# Edits to a minibinder against a Microvirga BON domain-containing protein

The target is a BON domain-containing protein from Microvirga.

Target sequence: MPDLHVLTSNQQPMDQDNNIVLTEVVRPGRGMEYTVTVSIDGTAIAVSGPFLTLDDAVDQANDQAKHYALDPIYFRREQA

Starting binder, 75 residues: QNFSGFSEEELIQFLEDAKEKGNFVFESFSEEDFELLLKVVEELAEEDPDFEFFVEQVKKVLEMAKRKKERRENQ

Predicted starting complex, target first:
Amino acid sequence: MPDLHVLTSNQQPMDQDNNIVLTEVVRPGRGMEYTVTVSIDGTAIAVSGPFLTLDDAVDQANDQAKHYALDPIYFRREQA
Amino acid sequence: QNFSGFSEEELIQFLEDAKEKGNFVFESFSEEDFELLLKVVEELAEEDPDFEFFVEQVKKVLEMAKRKKERRENQ
């Protein structure tokens, strides 16, 4: 299990232009959905999801991080 | 036109493929391509709610591109 670096509300990835962020979206009454977003040169270039489990999103994030040579994987929680 | 190569029909196919795979990649898209993509995906989402996720993601990508452009122009 890779270590996820949690972003608090005021934190940004260390490299703001090149990063991978796993986002948890909390939807009242529907549960949680997860999205993986890869940014290169300040532009989102790949988006995966929605995943219904954290484990599936982590698997995708690991594959994407390896493919794009990004480290660490960040985690952010959002309210829908 | 030299930097925009996607028709609406090509974008519809792109979105249908992305929906099936749950993953979409924009490495060759210009800002104009994203604006057209947003229009197309909003129209698809009116009939098929499975595209609502993609509407949200395209909007976020455009917002990121605009903020990056503003940052570089102001610095």

All structures and binding effects described here are predictions; none has been measured.

1. G22H, N23I and F24M, in the binder's first strand and the loop before it, are together predicted to bind far better than the starting design. Binder positions 22 and 24 keep their backbone hydrogen bonds to target G49 and V47, and M24 rests against V47 as the phenylalanine did. I23 replaces a hydrogen bond to target S48 with nonpolar contact, while binder E27 loses its hydrogen bond to target Y68. The side chains may fit the paired strands better, but this trial cannot credit any one edit. The variant becomes the incumbent.

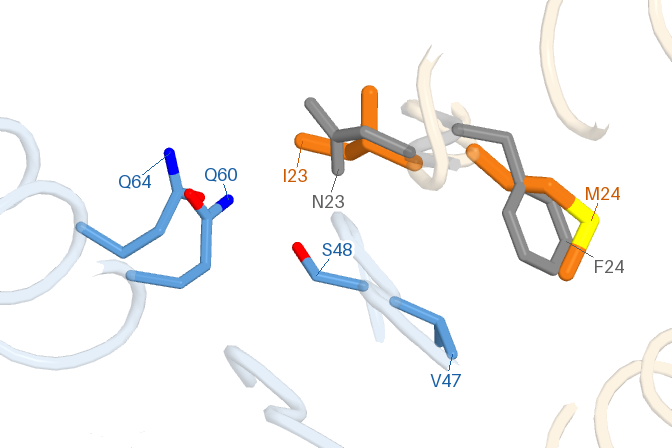
N23I and F24M near target V47, S48, Q60 and Q64, with old side chains in gray, new ones in orange and target residues in blue. The close-ups each come from a single predicted structure, whose polar contacts are dashed; a bond that most other predictions lack is treated as absent in the text.

2. K68I, in the binder's third helix, leaves predicted affinity about the same. The lysine forms a salt bridge with target D41, hydrogen-bonds to its backbone and to T43, and touches G42. Isoleucine retains only the G42 contact. The polar bonds may be worth little at this loop because water competes for them. The incumbent stays.

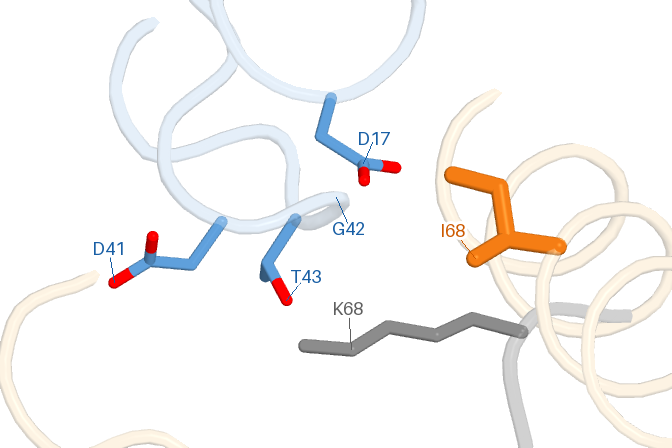
K68I with target D17, D41, G42 and T43.

3. K68Y scores level with the incumbent and is not kept. The tyrosine lies against target D17, D41 and G42 without the lysine's polar bonds, and binder H22 gains contact with target G49. An aromatic ring appears to be accommodated here at no net benefit.

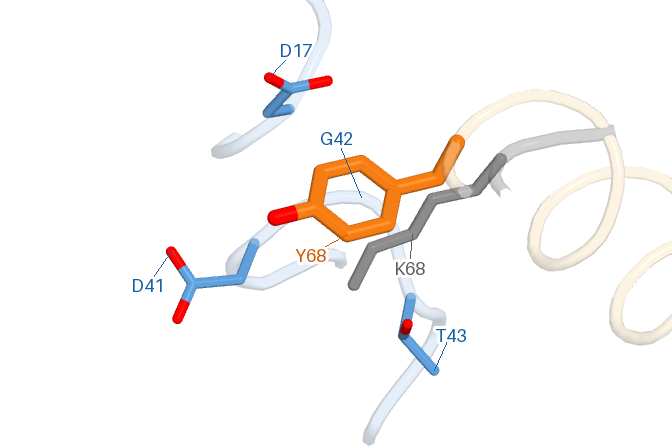
K68Y beside target D17, D41, G42 and T43.

4. With I23A, V25S and F26Y in the binder's strand, the modelled interface deteriorates sharply. A23 still touches target S48, and S25, like the valine, only grazes I45 and A46. Y26 keeps the backbone hydrogen bond to target I45 and extends its contact across A44 to V47. Alanine and serine favor strands less than the branched residues they replace, and tyrosine brings a hydroxyl to a nonpolar patch, so any of the edits could contribute. All are dropped.

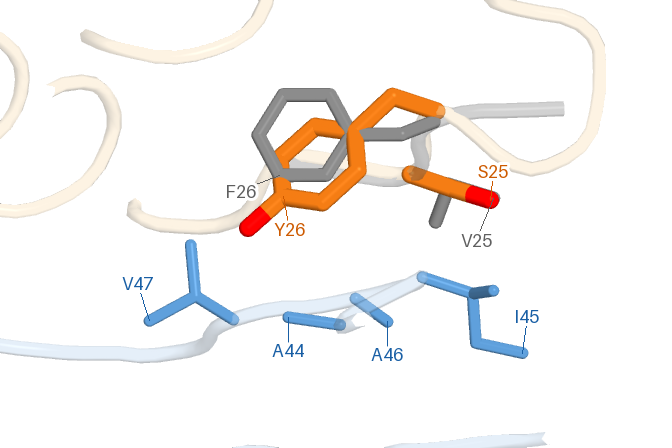
F26Y and V25S along target A44, I45, A46 and V47.

5. A65V, in the third helix, is predicted to improve binding. The alanine has no lasting contact with the target, whereas valine just reaches target T43. So light a touch hardly explains the gain; the extra bulk may fill space at the interface edge or within the binder. A65V joins the incumbent.

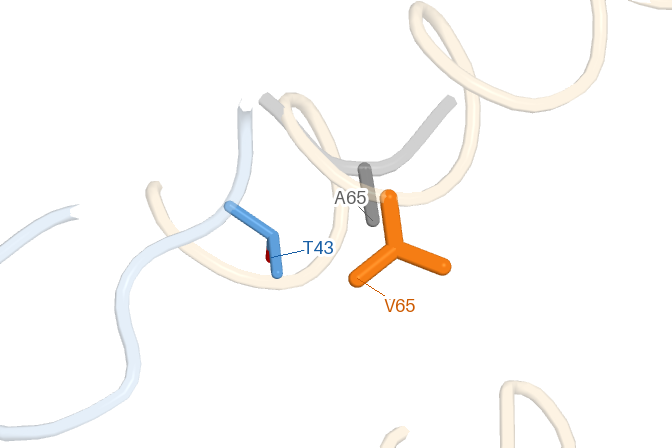
A65V and target T43.

6. Predicted affinity decreases greatly with M64Y in the same helix. Methionine sits against target T43 and A44, but tyrosine leaves both for G42, and binder R71 loses its salt bridge with target D17. The rigid ring probably cannot occupy the methionine's place and may disturb the end of the helix. M64 is retained.

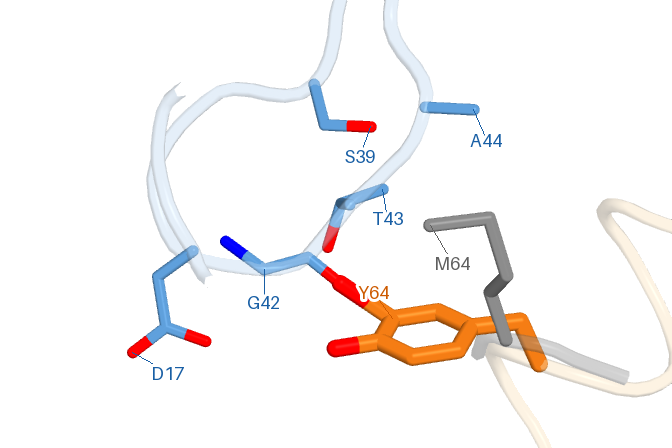
M64Y among target D17, S39, G42, T43 and A44.

7. V25I makes no appreciable difference to predicted binding. Both binder side chains only brush target I45 and A46, so the added carbon appears to find little new surface. The incumbent is unchanged.

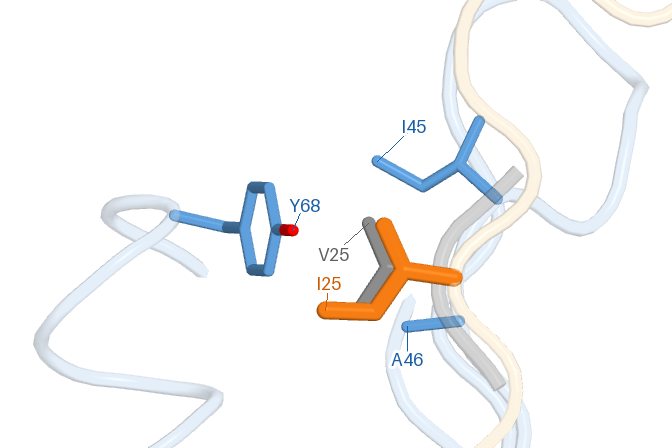
V25I near target I45, A46 and Y68.

8. The modelled interface holds steady with K68L. Leucine touches target G42 and gives up the lysine's contact and backbone hydrogen bond with D41. Together with the isoleucine and tyrosine results, this suggests that binder position 68 does not need a charge. K68 stays.

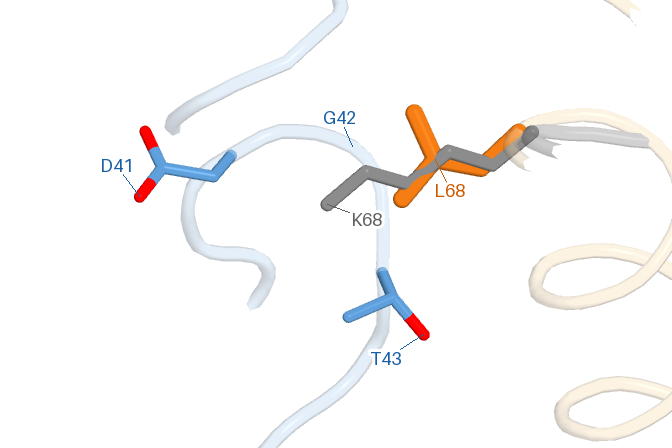
K68L with target D41, G42 and T43.

9. F26Y on its own is predicted to bind much worse. The binder's contact again widens from target I45 to A44 through V47, the backbone hydrogen bond persists, and binder E27 regains contact with I45 and a hydrogen bond to target Y68. These additions do not account for the loss. A plausible cause is burial of the hydroxyl without a partner to replace water. The edit is discarded, and it may have been enough to cause the decline in trial 4.

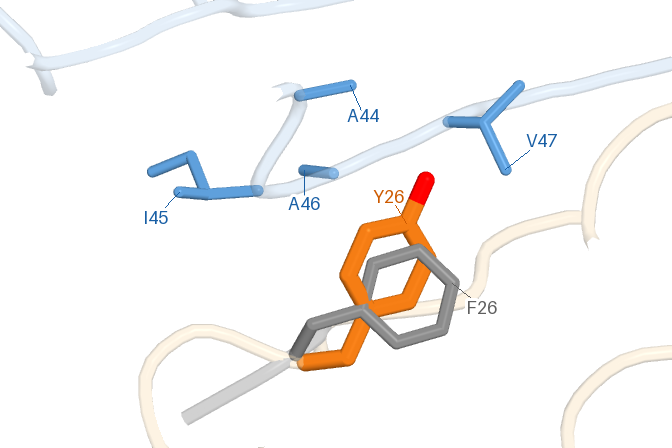
F26Y against target A44, I45, A46 and V47.

10. F53E, in the third helix, scores far below the incumbent. The phenylalanine covers target T35, G49 and P50. Glutamate keeps only P50 and forms a salt bridge with target R27, but it also lies near the like-charged E33. The ion pair seems a poor exchange for the ring's broad nonpolar contact, and F53 remains.

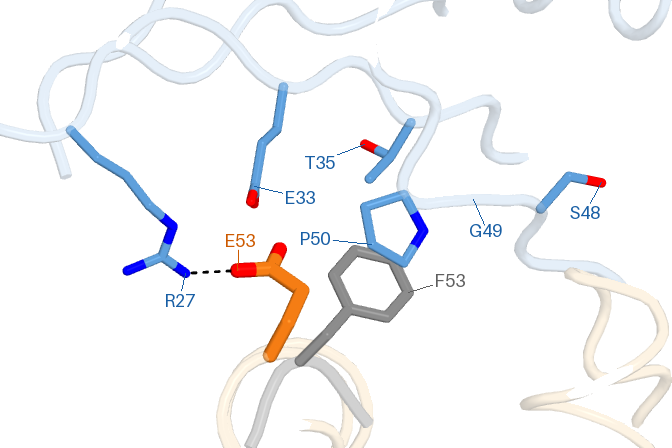
F53E with target R27, E33, T35, G49 and P50.

11. F53M is predicted to impair binding severely. Methionine touches target V25, E33, T35 and P50 but loses G49. Elsewhere, binder H22 meets target G49, binder F54 meets P50, and binder D50 forms a salt bridge with R30, without rescuing the result. Hydrophobicity alone thus looks insufficient at position 53, where a flat ring may fit best over the glycine and proline. The edit is not kept.

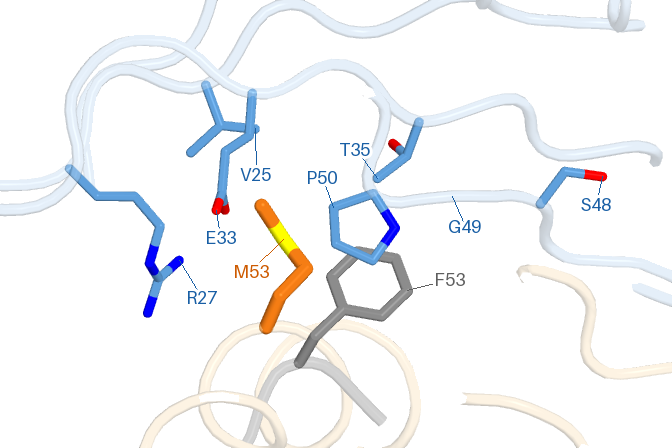
F53M among target V25, E33, T35, G49 and P50.

12. With F54W, also in the third helix, predicted affinity is essentially unchanged. The phenylalanine is only marginally in contact with target G49. Tryptophan reaches target V47 while binder M24 loses its side-chain contact there, so one contact may simply replace another. The incumbent stands.

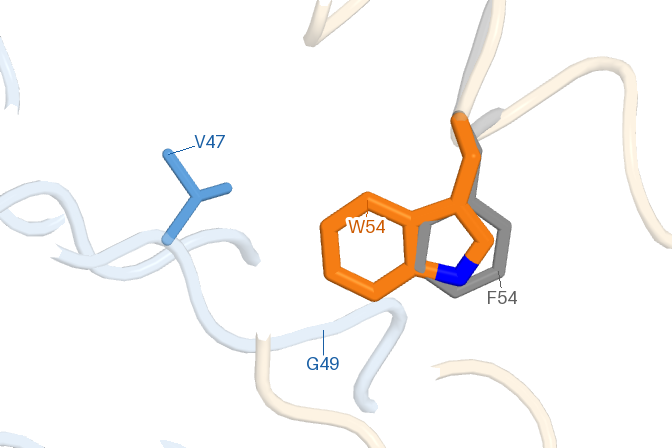
F54W near target V47 and G49.

13. V25L is predicted to bind about as well as the incumbent. Leucine turns the binder's faint contact with target I45 and A46 into a firmer one with A46. As with isoleucine, the larger nonpolar side chain seems to add little at this position, and valine is retained.

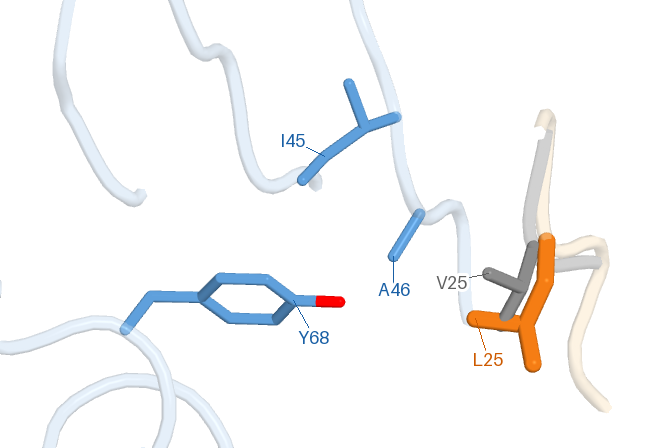
V25L beside target I45, A46 and Y68.

14. F53E, Q57L and K60R together score far below the incumbent. The variant has no reliably predicted binding arrangement, so its contacts cannot be interpreted. In the incumbent, binder F53 covers target T35, G49 and P50, Q57 touches V47, and K60 forms a salt bridge with E78. F53E alone causes a large predicted loss in trial 10, which leaves the effects of Q57L and K60R unknown. None is carried forward.

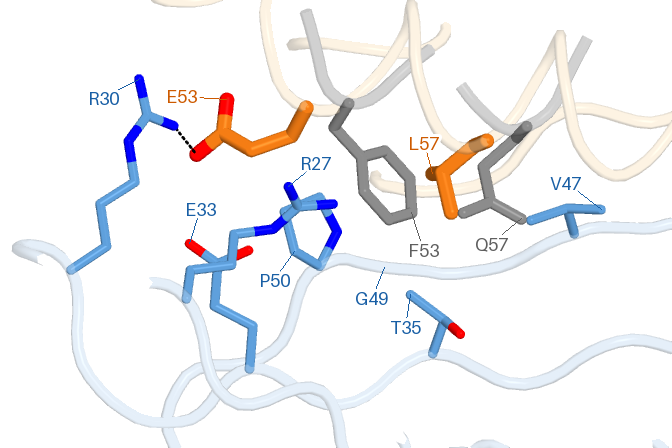
F53E and Q57L with target R27, E33, T35, V47, G49 and P50.

15. M24F restores the starting residue, and the modelled interface deteriorates greatly. Both side chains touch target V47, and the backbone hydrogen bond is unchanged. Binder H22 even gains contact with target G49, and binder E27 with I45 and Y68, so the contacts do not explain the decline. Flexible methionine may fit between strand and helix better than a rigid ring. The reversal suggests that F24M contributes to the gain in trial 1, and M24 stays.

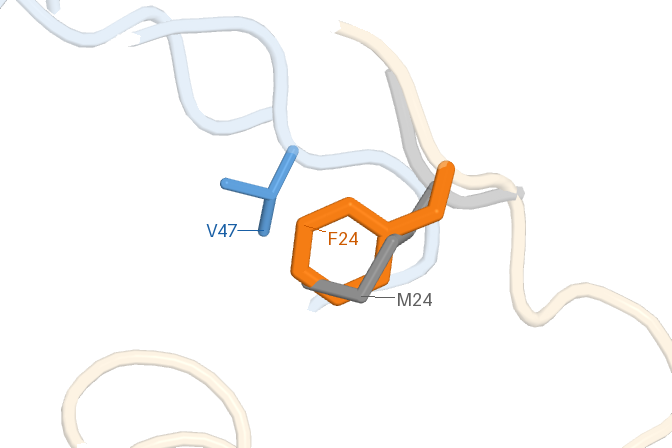
M24F and target V47.

16. Predicted affinity increases with F53W. Tryptophan preserves the contacts with target T35, G49 and P50, extends them to V47 and S48, and hydrogen-bonds to T35. Binder M24 loses side-chain contact with V47, and binder E56 comes near the like-charged target E33. The larger ring and its NH donor appear to outweigh these costs, consistent with the poor showing of glutamate and methionine here. This variant becomes the incumbent.

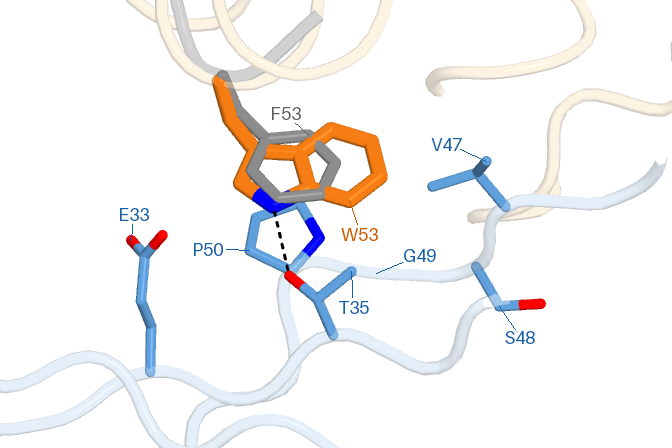
F53W with target E33, T35, V47, S48, G49 and P50.

17. M64Q has no clear effect on predicted binding. Glutamine trades the methionine's contact with target T43 and A44 for a hydrogen bond to the A44 backbone, and binder V61 loses contact with A44. Unlike tyrosine, both side chains are slender and flexible and engage A44, which may matter more than polarity. The incumbent keeps M64.

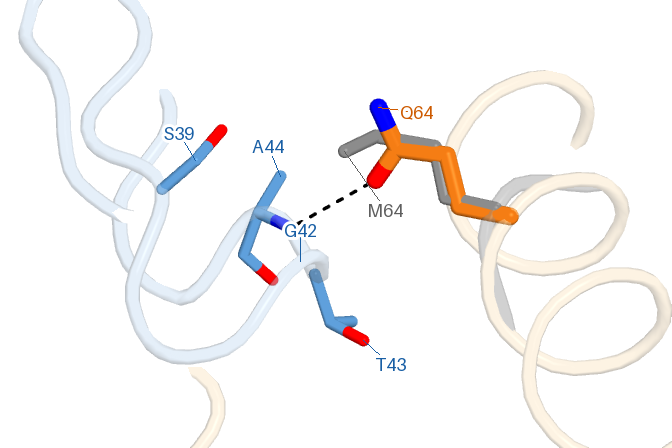
M64Q near target S39, G42, T43 and A44.

18. I23Y, F26M and E52L are together predicted to impair binding. Binder Y23 leaves target S48 to touch and hydrogen-bond with Q64 in a target helix. M26 keeps the backbone hydrogen bond to target I45 but loses the side-chain contact, and L52 lacks the glutamate's slight contact with target R30. Binder H22 and E27 gain contact with G49 and I45, respectively. Weaker packing along the strand is a possible cause, although the edits cannot be separated. None is kept.

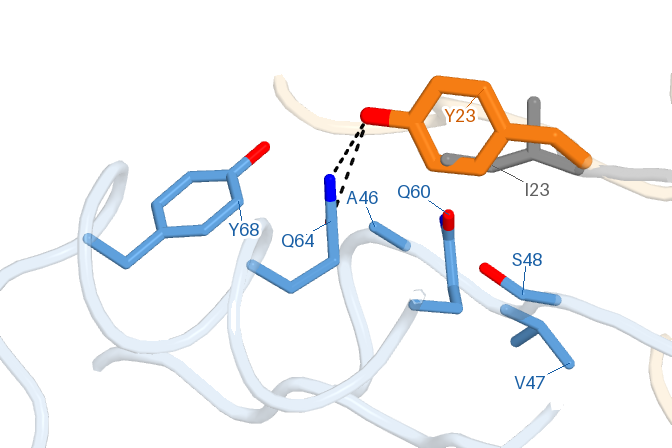
I23Y with target A46, V47, S48, Q60, Q64 and Y68.

The best design overall is that of trial 16, carrying G22H, N23I, F24M, F53W and A65V. It has a confidently modelled interface and is predicted to bind far better than the starting design.

Final sequence: QNFSGFSEEELIQFLEDAKEKHIMVFESFSEEDFELLLKVVEELAEEDPDFEWFVEQVKKVLEMVKRKKERRENQ

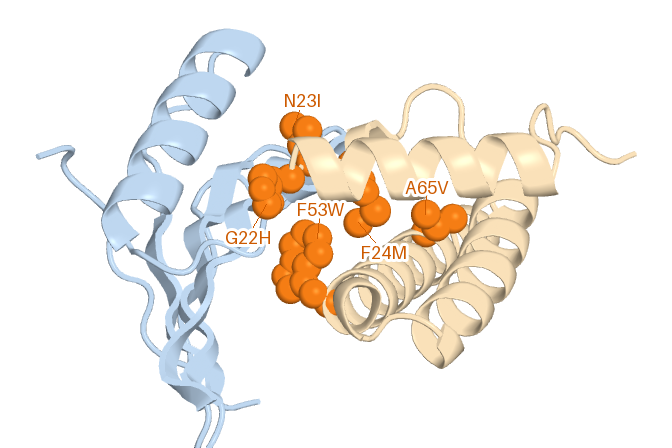
The final complex, with the target in pale blue, the binder in pale orange and side chains that differ from the start as orange spheres.

The predictions favor a binder that pairs a strand with target I45 to G49, through backbone hydrogen bonds from binder positions 22, 24 and 26, and lays a helix alongside it. In the strand, they prefer methionine to phenylalanine at 24 and phenylalanine to tyrosine at 26; H22 and I23 are supported only as part of a combined edit. In the helix, position 53 calls for a large aromatic side chain over target T35, G49 and P50, with tryptophan the best of those tried. Position 64 suits a flexible side chain that reaches target A44, and valine is preferred to alanine at 65.

Binder E56, K60 and R71 form salt bridges with target R27, E78 and D17, but no trial isolates their value. Positions 25, 54 and 68 accept the single nonpolar or aromatic replacements tried without predicted gain. The choices to avoid are glutamate or methionine at 53, phenylalanine at 24, and tyrosine at 26 or 64, even where the model shows them making new contacts.